# Fitting a helical minibinder to a cupin surface

A site built from strands and loops poses a mixed chemical problem: nonpolar side chains, charged groups and exposed backbone lie close together, and a binder must make up for the water it displaces from each polar group. Here the site belongs to a bacterial cupin type-2 domain-containing protein, and the binder is a 94-residue miniprotein that meets it with two helices. All structures and binding effects described here are computed, not measured.

Target sequence: MSEIFLHDSEQQWTDLGEGVMRKILVFNDELMLMKVRFKKGATGALHQHPHTQISYVSAGTFRYHIDGVDRILTAGDSCIIYSQLVHGCECLEEGELIDSFTPYREDFVQST

Starting binder: GLSKKEKKAKLESIDREIAMAFMGIQQPIRAYLKKKKNAEIAEVRKTTKSKKLAKAKIKEVKEKYGAITAAIQLPLMRLLFAVMEPVSEEYGLI

A model of the two together, with the target as the first chain:
């Protein structure tokens, strides 16, 4: 689990390649918060996972596919991705997502 | 026949199946490229004594596989969204 307080400038970005970067923020075994930064044209590949995810668009414009439905989301918009729904996105305008997961992404912590 | 609601539900089900098919193509390719990238990085570390030179070679390997991955993934994601565009009546996407 993380510290209770976290200063963003003290956390390091993980370069995922293809114009996508990730920064893990606060978490425990029940919840995780992170940032994901996208360059214009970068994509989140289609995938699914057991975690329920909320994505909040803090900057930019994204086209999401979730479970057969597409939507354009821009700053201030959000979506919820229930367990095992197939989802992906394309960054239409350079931006940033704030993602949360329940339970936490153990695979991101152990492989970081 | 079908009501507007029923037609929308059927189109969403078709789009779900299409997205599953695209995921089935993307995931194995990405996994294979990641495995090859990691193997090349490991070989650089094993065979390159200079830390500075190894770091430079690793950067080149990452750039190479990043370019290959982008050349495959970006067109597939854009094609997926283009295929779905006619069924999204609320969004006029490209």
């Amino acid at each position: 689990m993380s510290e209770i307080f976290l200063h963003d400038s003290e956390q390091q970005w993980t370069d995922l390649g293809e114009g996508v970067m990730r920064k893990i923020l606060v978490f425990n075994d029940e919840l995780m918060l992170m940032k994901v930064r996208f360059k214009k044209g970068a994509t989140g590949a289609l995938h699914q996972h057991p975690h329920t995810q909320i994505s909040y668009v803090s900057a930019g414009t994204f086209r999401y596919h979730i479970d057969g439905v597409d939507r354009i989301l821009t700053a201030g918009d959000s979506c919820i991705i229930y367990s095992q729904l197939v989802h992906g996105c394309e960054c239409l305008e350079e931006g940033e997502l704030i993602d949360s997961f329940t339970p936490y992404r153990e695979d991101f912590v152990q492989s970081t | 026949g079908l009501s507007k609601k029923e037609k929308k539900a059927k189109l969403e089900s078709i789009d779900r199946e299409i997205a599953m098919a695209f995921m089935g193509i993307q995931q194995p390719i990405r996994a294979y490229l990641k495995k090859k990238k990691n193997a090349e990085i490991a070989e650089v570390r094993k065979t390159t004594k200079s830390k500075k030179l190894a770091k430079a070679k690793i950067k080149e390997v990452k750039e190479k596989y990043g370019a290959i991955t982008a050349a495959i993934q970006l067109p597939l994601m854009r094609l997926l969204f283009a295929v779905m565009e006619p069924v999204s009546e609320e969004y006029g996407l490209i």

Each step is compared with the reference, the best design so far. Target residues are always labelled as such, and all others belong to the binder.

## Step 1: Q27M and M77H

In helix 1, Q27 grazes target L46 and H47. In helix 2, M77 rests against target T43, L46, G88 and C89.

If these edits are made, binding is likely to be poorer, so the reference stays. The variant has no reliably modelled placement. Histidine may be too rigid and polar to replace methionine, but either edit could be responsible.

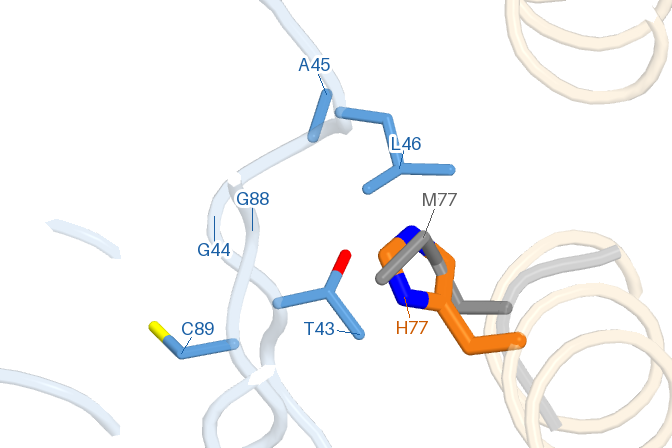
M77H beside target T43, L46, G88 and C89, with the old side chain gray, the new one orange and target residues blue. In every panel, a dashed line is a polar contact in that particular model; the text counts only contacts that most of the models share.

## Step 2: D15G and L80F

D15 in helix 1 lies against target G68, and L80 in helix 2 against target L46.

As far as predicted binding goes, the pair is highly beneficial and gives the new reference. F80 spans target L46 and H65, G15 makes little contact, and Q27 gains a hydrogen bond to the backbone of target L46. The ring probably covers more surface, while removing aspartate may ease repulsion from the acidic target.

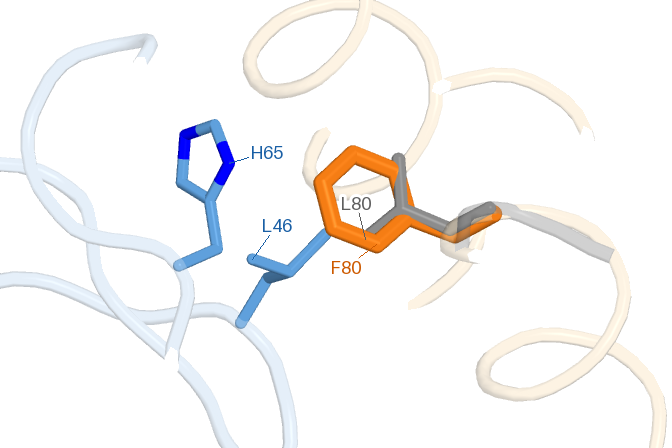
L80F with target L46 and H65.

## Step 3: E12R and I94N

E12 in helix 1 leans on target V69, while the terminal I94 has no lasting contact.

This pair is worth a look because it leaves predicted binding about where it was, and the reference stands. R12 forms a salt bridge and a backbone hydrogen bond with target D67, but position 12 and Y91 both lose their packing on target V69. Gains and losses may cancel.

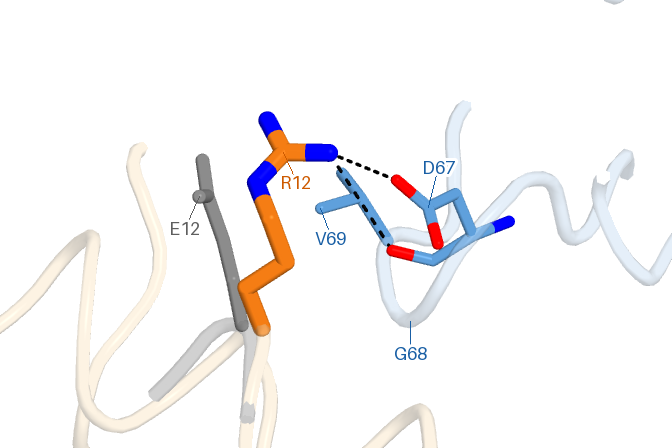
E12R with target D67, G68 and V69.

## Step 4: L11G and E12R

L11 in helix 1 only brushes target G68, and its neighbour E12 touches target V69.

The computed verdict is stabilizing for binding, and both edits are carried forward. R12 again engages target D67, now also lying along target G68 and V69, and the L93 backbone hydrogen-bonds to target R71. Removing the leucine may let arginine settle closer.

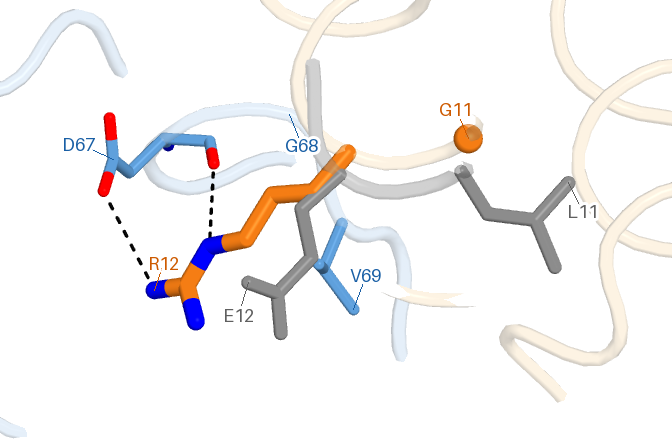
E12R and L11G with target D67, G68 and V69.

## Step 5: R16F and Q27V

R16 in helix 1 forms a salt bridge with target D67, while Q27 lightly meets target L46 and H47.

The expected effect on affinity is strongly detrimental, and neither edit is kept. F16 only skims target D67 and G68, and V27 has no lasting contact. Losing the charge pair is a plausible cause, though valine also removes a polar side chain.

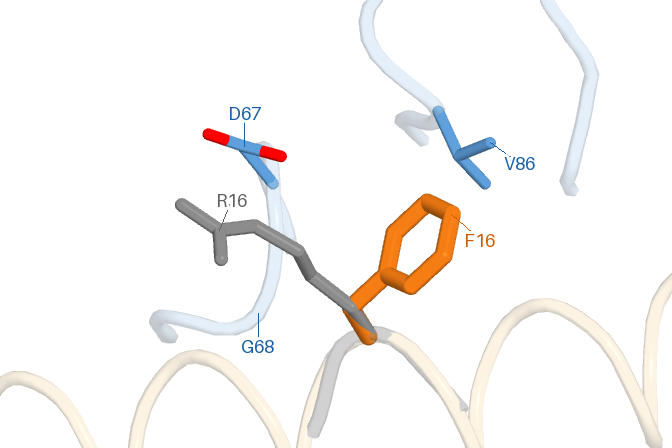
R16F with target D67, G68 and V86.

## Step 6: M84Q and I94N

M84 in helix 2 covers target H65 and D70, and I94 brushes target R71.

This variant is predicted to bind much as before, so the reference is unchanged. Q84 keeps contact with target D70 but not target H65, and N94 still brushes target R71. Position 84 seems to tolerate a polar side chain of similar length.

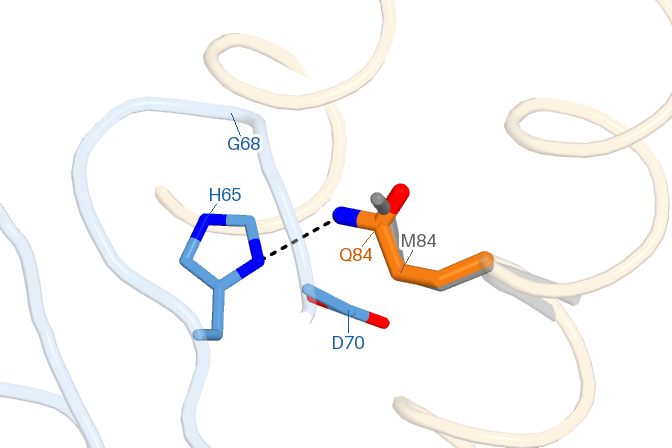
M84Q with target H65, G68 and D70.

## Step 7: G15L and A70G

G15 scarcely reaches target H65 and G68, while A70 in helix 2 sits against target E18.

With these edits, binding is likely to be poorer, and both are dropped. L15 meets target G68, and the G70 backbone hydrogen-bonds to target E18. These contacts do not explain the loss, although glycine may loosen helix 2.

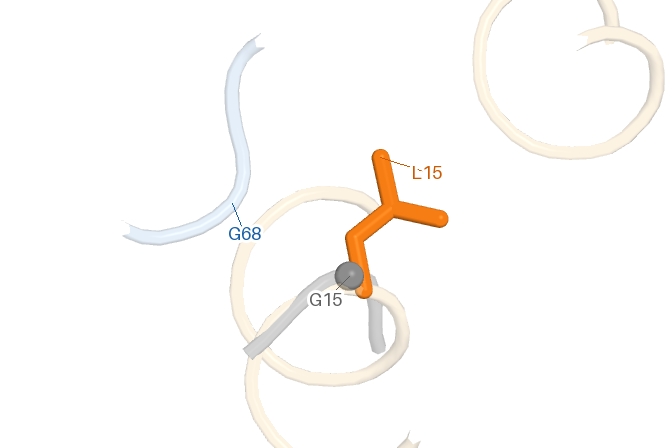
G15L with target G68.

## Step 8: F80H and P86K

F80 spans target L46 and H65. P86, further along helix 2, makes no lasting contact.

For predicted binding, the pair is neutral and is not adopted. H80 keeps both contacts and adds a hydrogen bond to target H65, while K86 stays clear. Another flat ring apparently serves here, with the new bond perhaps just repaying the cost of shedding water.

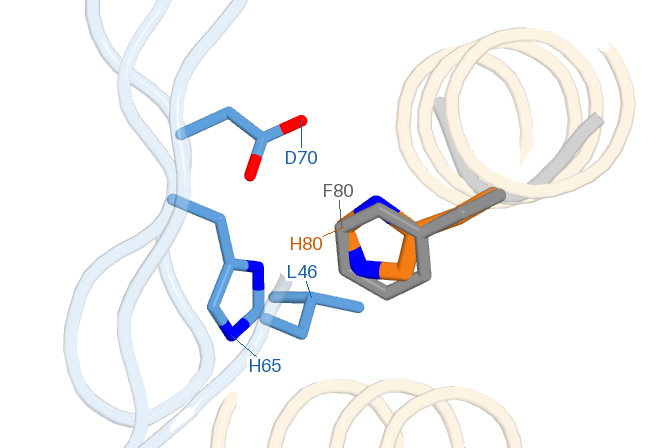
F80H with target L46, H65 and D70.

## Step 9: F22M and Q73K

F22 in helix 1 grazes target L46. Q73 in helix 2 hydrogen-bonds to both backbone and side chain of target T43 and touches target A45.

The pair merits a look because it impairs predicted binding, leaving the reference in place. M22 packs against target L46, and K73 gains a salt bridge with target E18 but loses the bond to the target T43 side chain. Glutamine, which both donates and accepts hydrogen bonds, may suit threonine better.

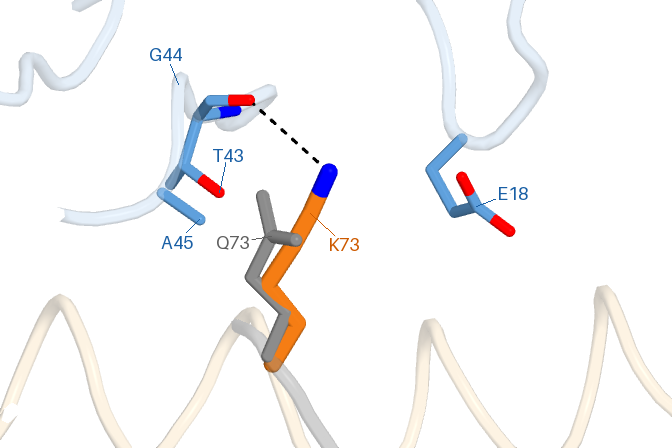
Q73K with target E18, T43 and A45.

## Step 10: G24N and K37M

G24 and K37 lie in helix 1, and neither holds a contact with the target.

The computed verdict is neutral for binding, so the reference remains. N24 and M37 are equally uninvolved, which probably explains why their chemistry matters little.

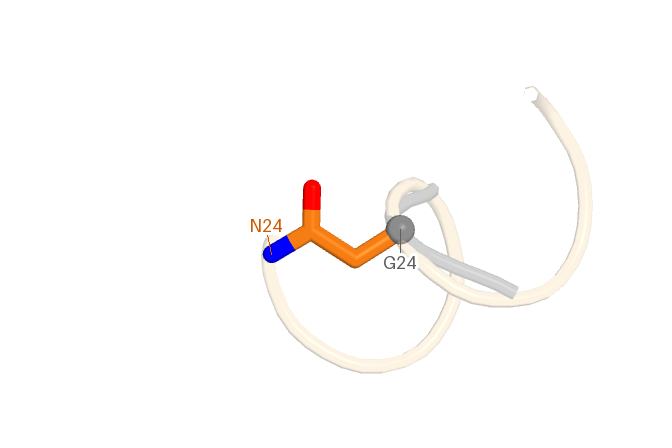
G24N, with no target residue near enough to be drawn.

## Step 11: A19L and A70V

A19 in helix 1 sits against target H65, and A70 against target E18.

The predicted effect on affinity is severely detrimental, and the pair is set aside. No dependable bound arrangement emerges. One or both larger side chains may fail to fit where a methyl group did, holding the helices off the surface.

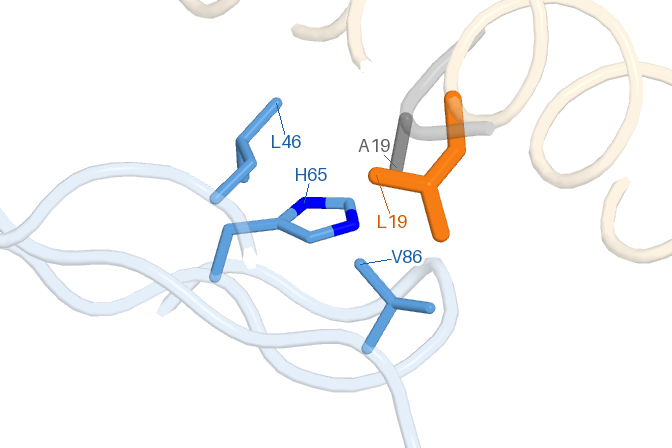
A19L with target L46, H65 and V86.

## Step 12: Q73V and F81E

Q73 hydrogen-bonds to target T43. F81 in helix 2 nestles among target strand residues R63, Y64, H65, D70, C89 and E90.

This variant is modelled to bind far worse and is discarded. V73 only grazes target A45, and E81 puts a negative charge beside target E90. Lost hydrogen bonds, lost aromatic packing and repulsion could all contribute.

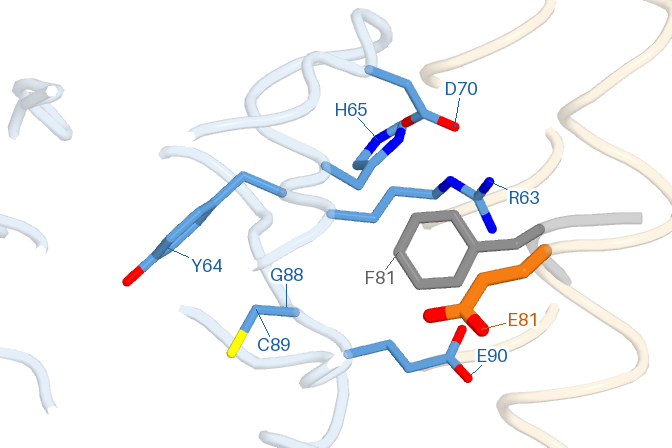
F81E with target R63, Y64, H65, D70, C89 and E90.

## Step 13: R16N and R78P

Both arginines form salt bridges, R16 with target D67 and R78, in helix 2, with target E90.

If both are replaced, binding is likely to be much poorer, so the reference holds. N16 hydrogen-bonds to target D67 and G68, and P78 touches target E90, but neither salt bridge survives. Neutral bonds may not replace the charge at 16, and proline may distort helix 2.

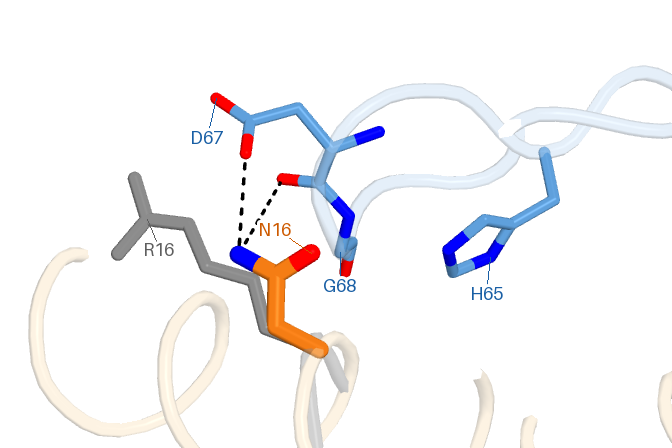
R16N with target H65, D67 and G68.

## Step 14: L74I and I94N

L74 in helix 2 rests on target A42 and T43, and I94 brushes target R71.

As far as computed binding goes, the pair is beneficial and enters the reference. I74 only skims target G41 and T43, N94 still brushes target R71, and R78 loses its salt bridge, so the contacts do not explain the gain. I94N appears in two earlier neutral pairs, which hints at L74I without isolating it.

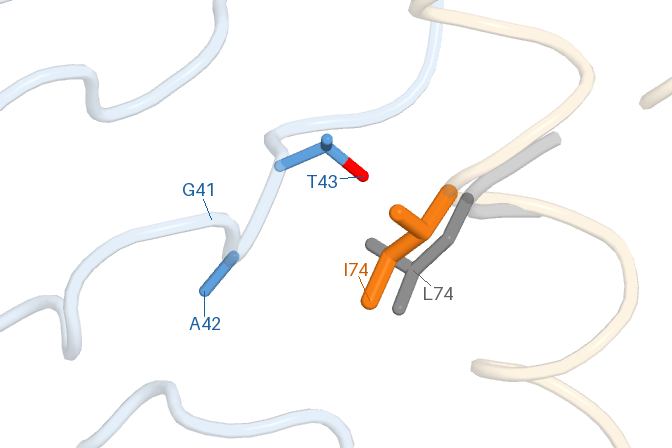
L74I with target G41, A42 and T43.

## Step 15: G66K and F81Y

G66 in helix 2 hardly reaches target E18, while F81 occupies the patch around target H65.

The predicted verdict is destabilizing for binding, and neither edit is retained. K66 reaches target D15 and G17. Y81 adds hydrogen bonds to the backbone of target R63, H65 and G88 but loses contact with target C89. Burying a hydroxyl may cost more than those bonds return, though K66 could also be at fault.

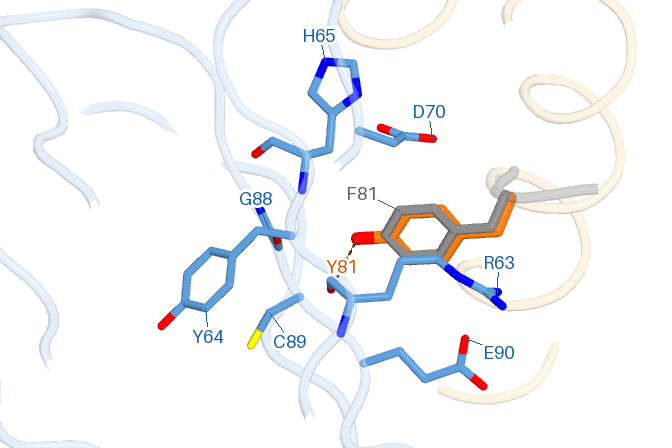
F81Y with target R63, H65, G88 and C89.

## Step 16: R16P and L93E

R16 pairs with target D67, and L93, in the terminal loop, bonds through its backbone to target R71.

The expected effect on affinity is heavily detrimental, so the reference stays. P16 touches target G68 and forms no salt bridge, E93 loses contact, and R12 comes off target G68 and V69. Proline may bend helix 1, and both edits make the binder more negative near an acidic surface.

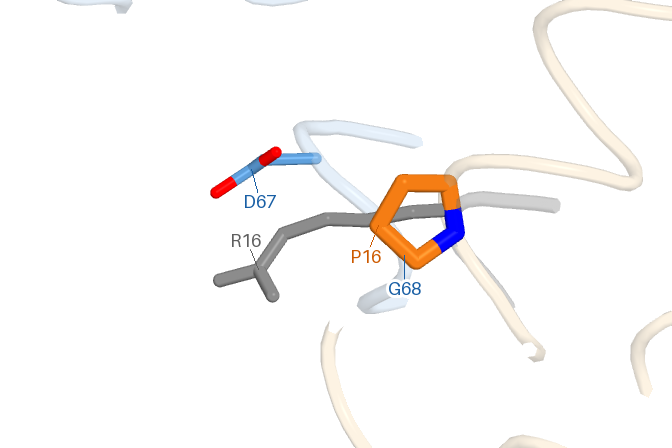
R16P with target D67 and G68.

## Step 17: R12H and M23E

In helix 1, R12 lies along target G68 and V69, and M23 against target L46, H47 and V86.

The variant is predicted to bind worse and is not kept. H12 retains only target V69, while E23 meets the same residues as methionine. A carboxylate probably suits this largely nonpolar patch poorly, and the shorter reach at 12 may add to the loss.

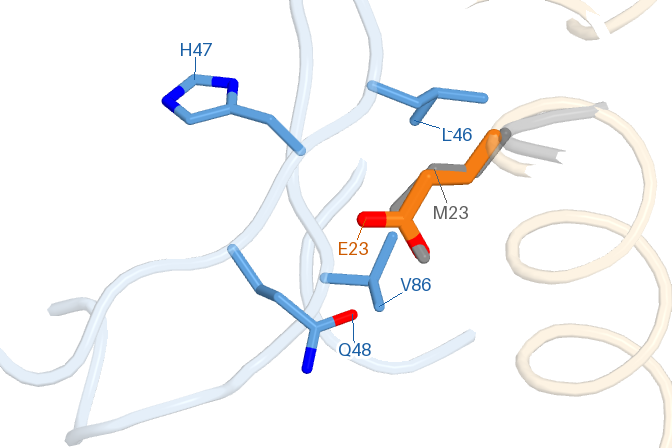
M23E with target L46, H47, Q48 and V86.

## Step 18: A70H and R78N

A70 sits against target E18, and R78 now only grazes target E90.

These edits are worth examining because they weaken predicted binding, and the reference stands. H70 and N78 keep the same partners, but R30 loses a salt bridge with target E18. The bulkier histidine may disturb that pairing.

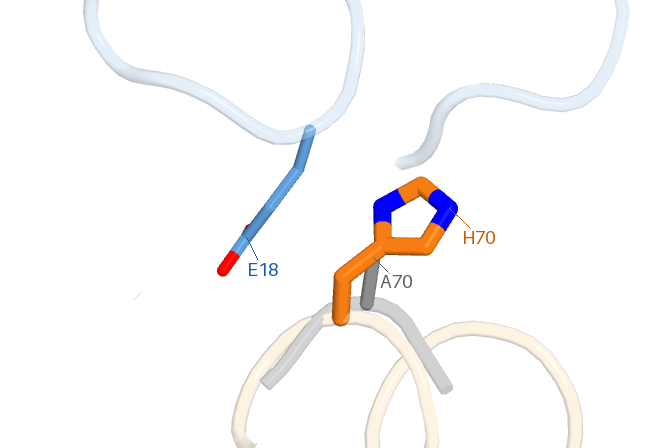
A70H with target E18.

## What this target wants from a binder

The best design is the reference from step 14, carrying L11G, E12R, D15G, L74I, L80F and I94N. It is predicted to bind far better than the start, with a confidently modelled interface.

Final binder: GLSKKEKKAKGRSIGREIAMAFMGIQQPIRAYLKKKKNAEIAEVRKTTKSKKLAKAKIKEVKEKYGAITAAIQIPLMRLFFAVMEPVSEEYGLN

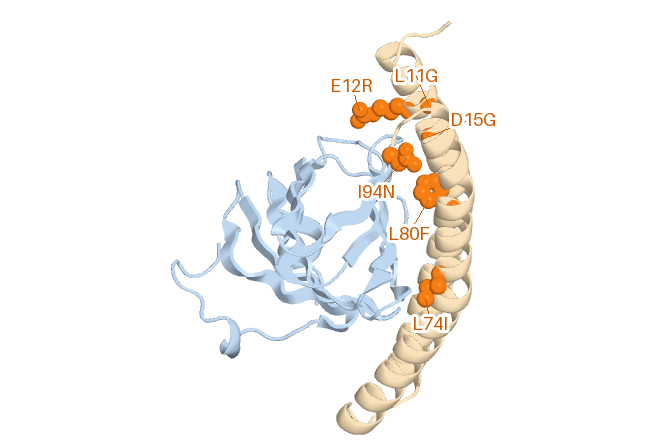
The final complex, with the target pale blue, the binder pale orange and side chains that differ from the start as orange spheres.

Because the edits come in pairs, preferences at single positions are inferences. The predictions favor a nonpolar centre: M23 and M77 around target L46, a flat ring at 80 spanning target L46 and H65, and phenylalanine at 81 against the strands. Around it they favor R16 paired with target D67, glutamine at 73 bonded to target T43, and alanine at the close approaches, 19 and 70. R12 along target G68 and V69 is favored in combination with G11, while 24, 37, 84 and 86 appear tolerant.

The predictions argue against acidic residues at 23 or 81, bulk at 19 or 70, replacing R16, and proline in the contacting stretches of either helix. Extra hydrogen bonds alone are a poor guide, since several variants gain them and are still predicted to bind worse.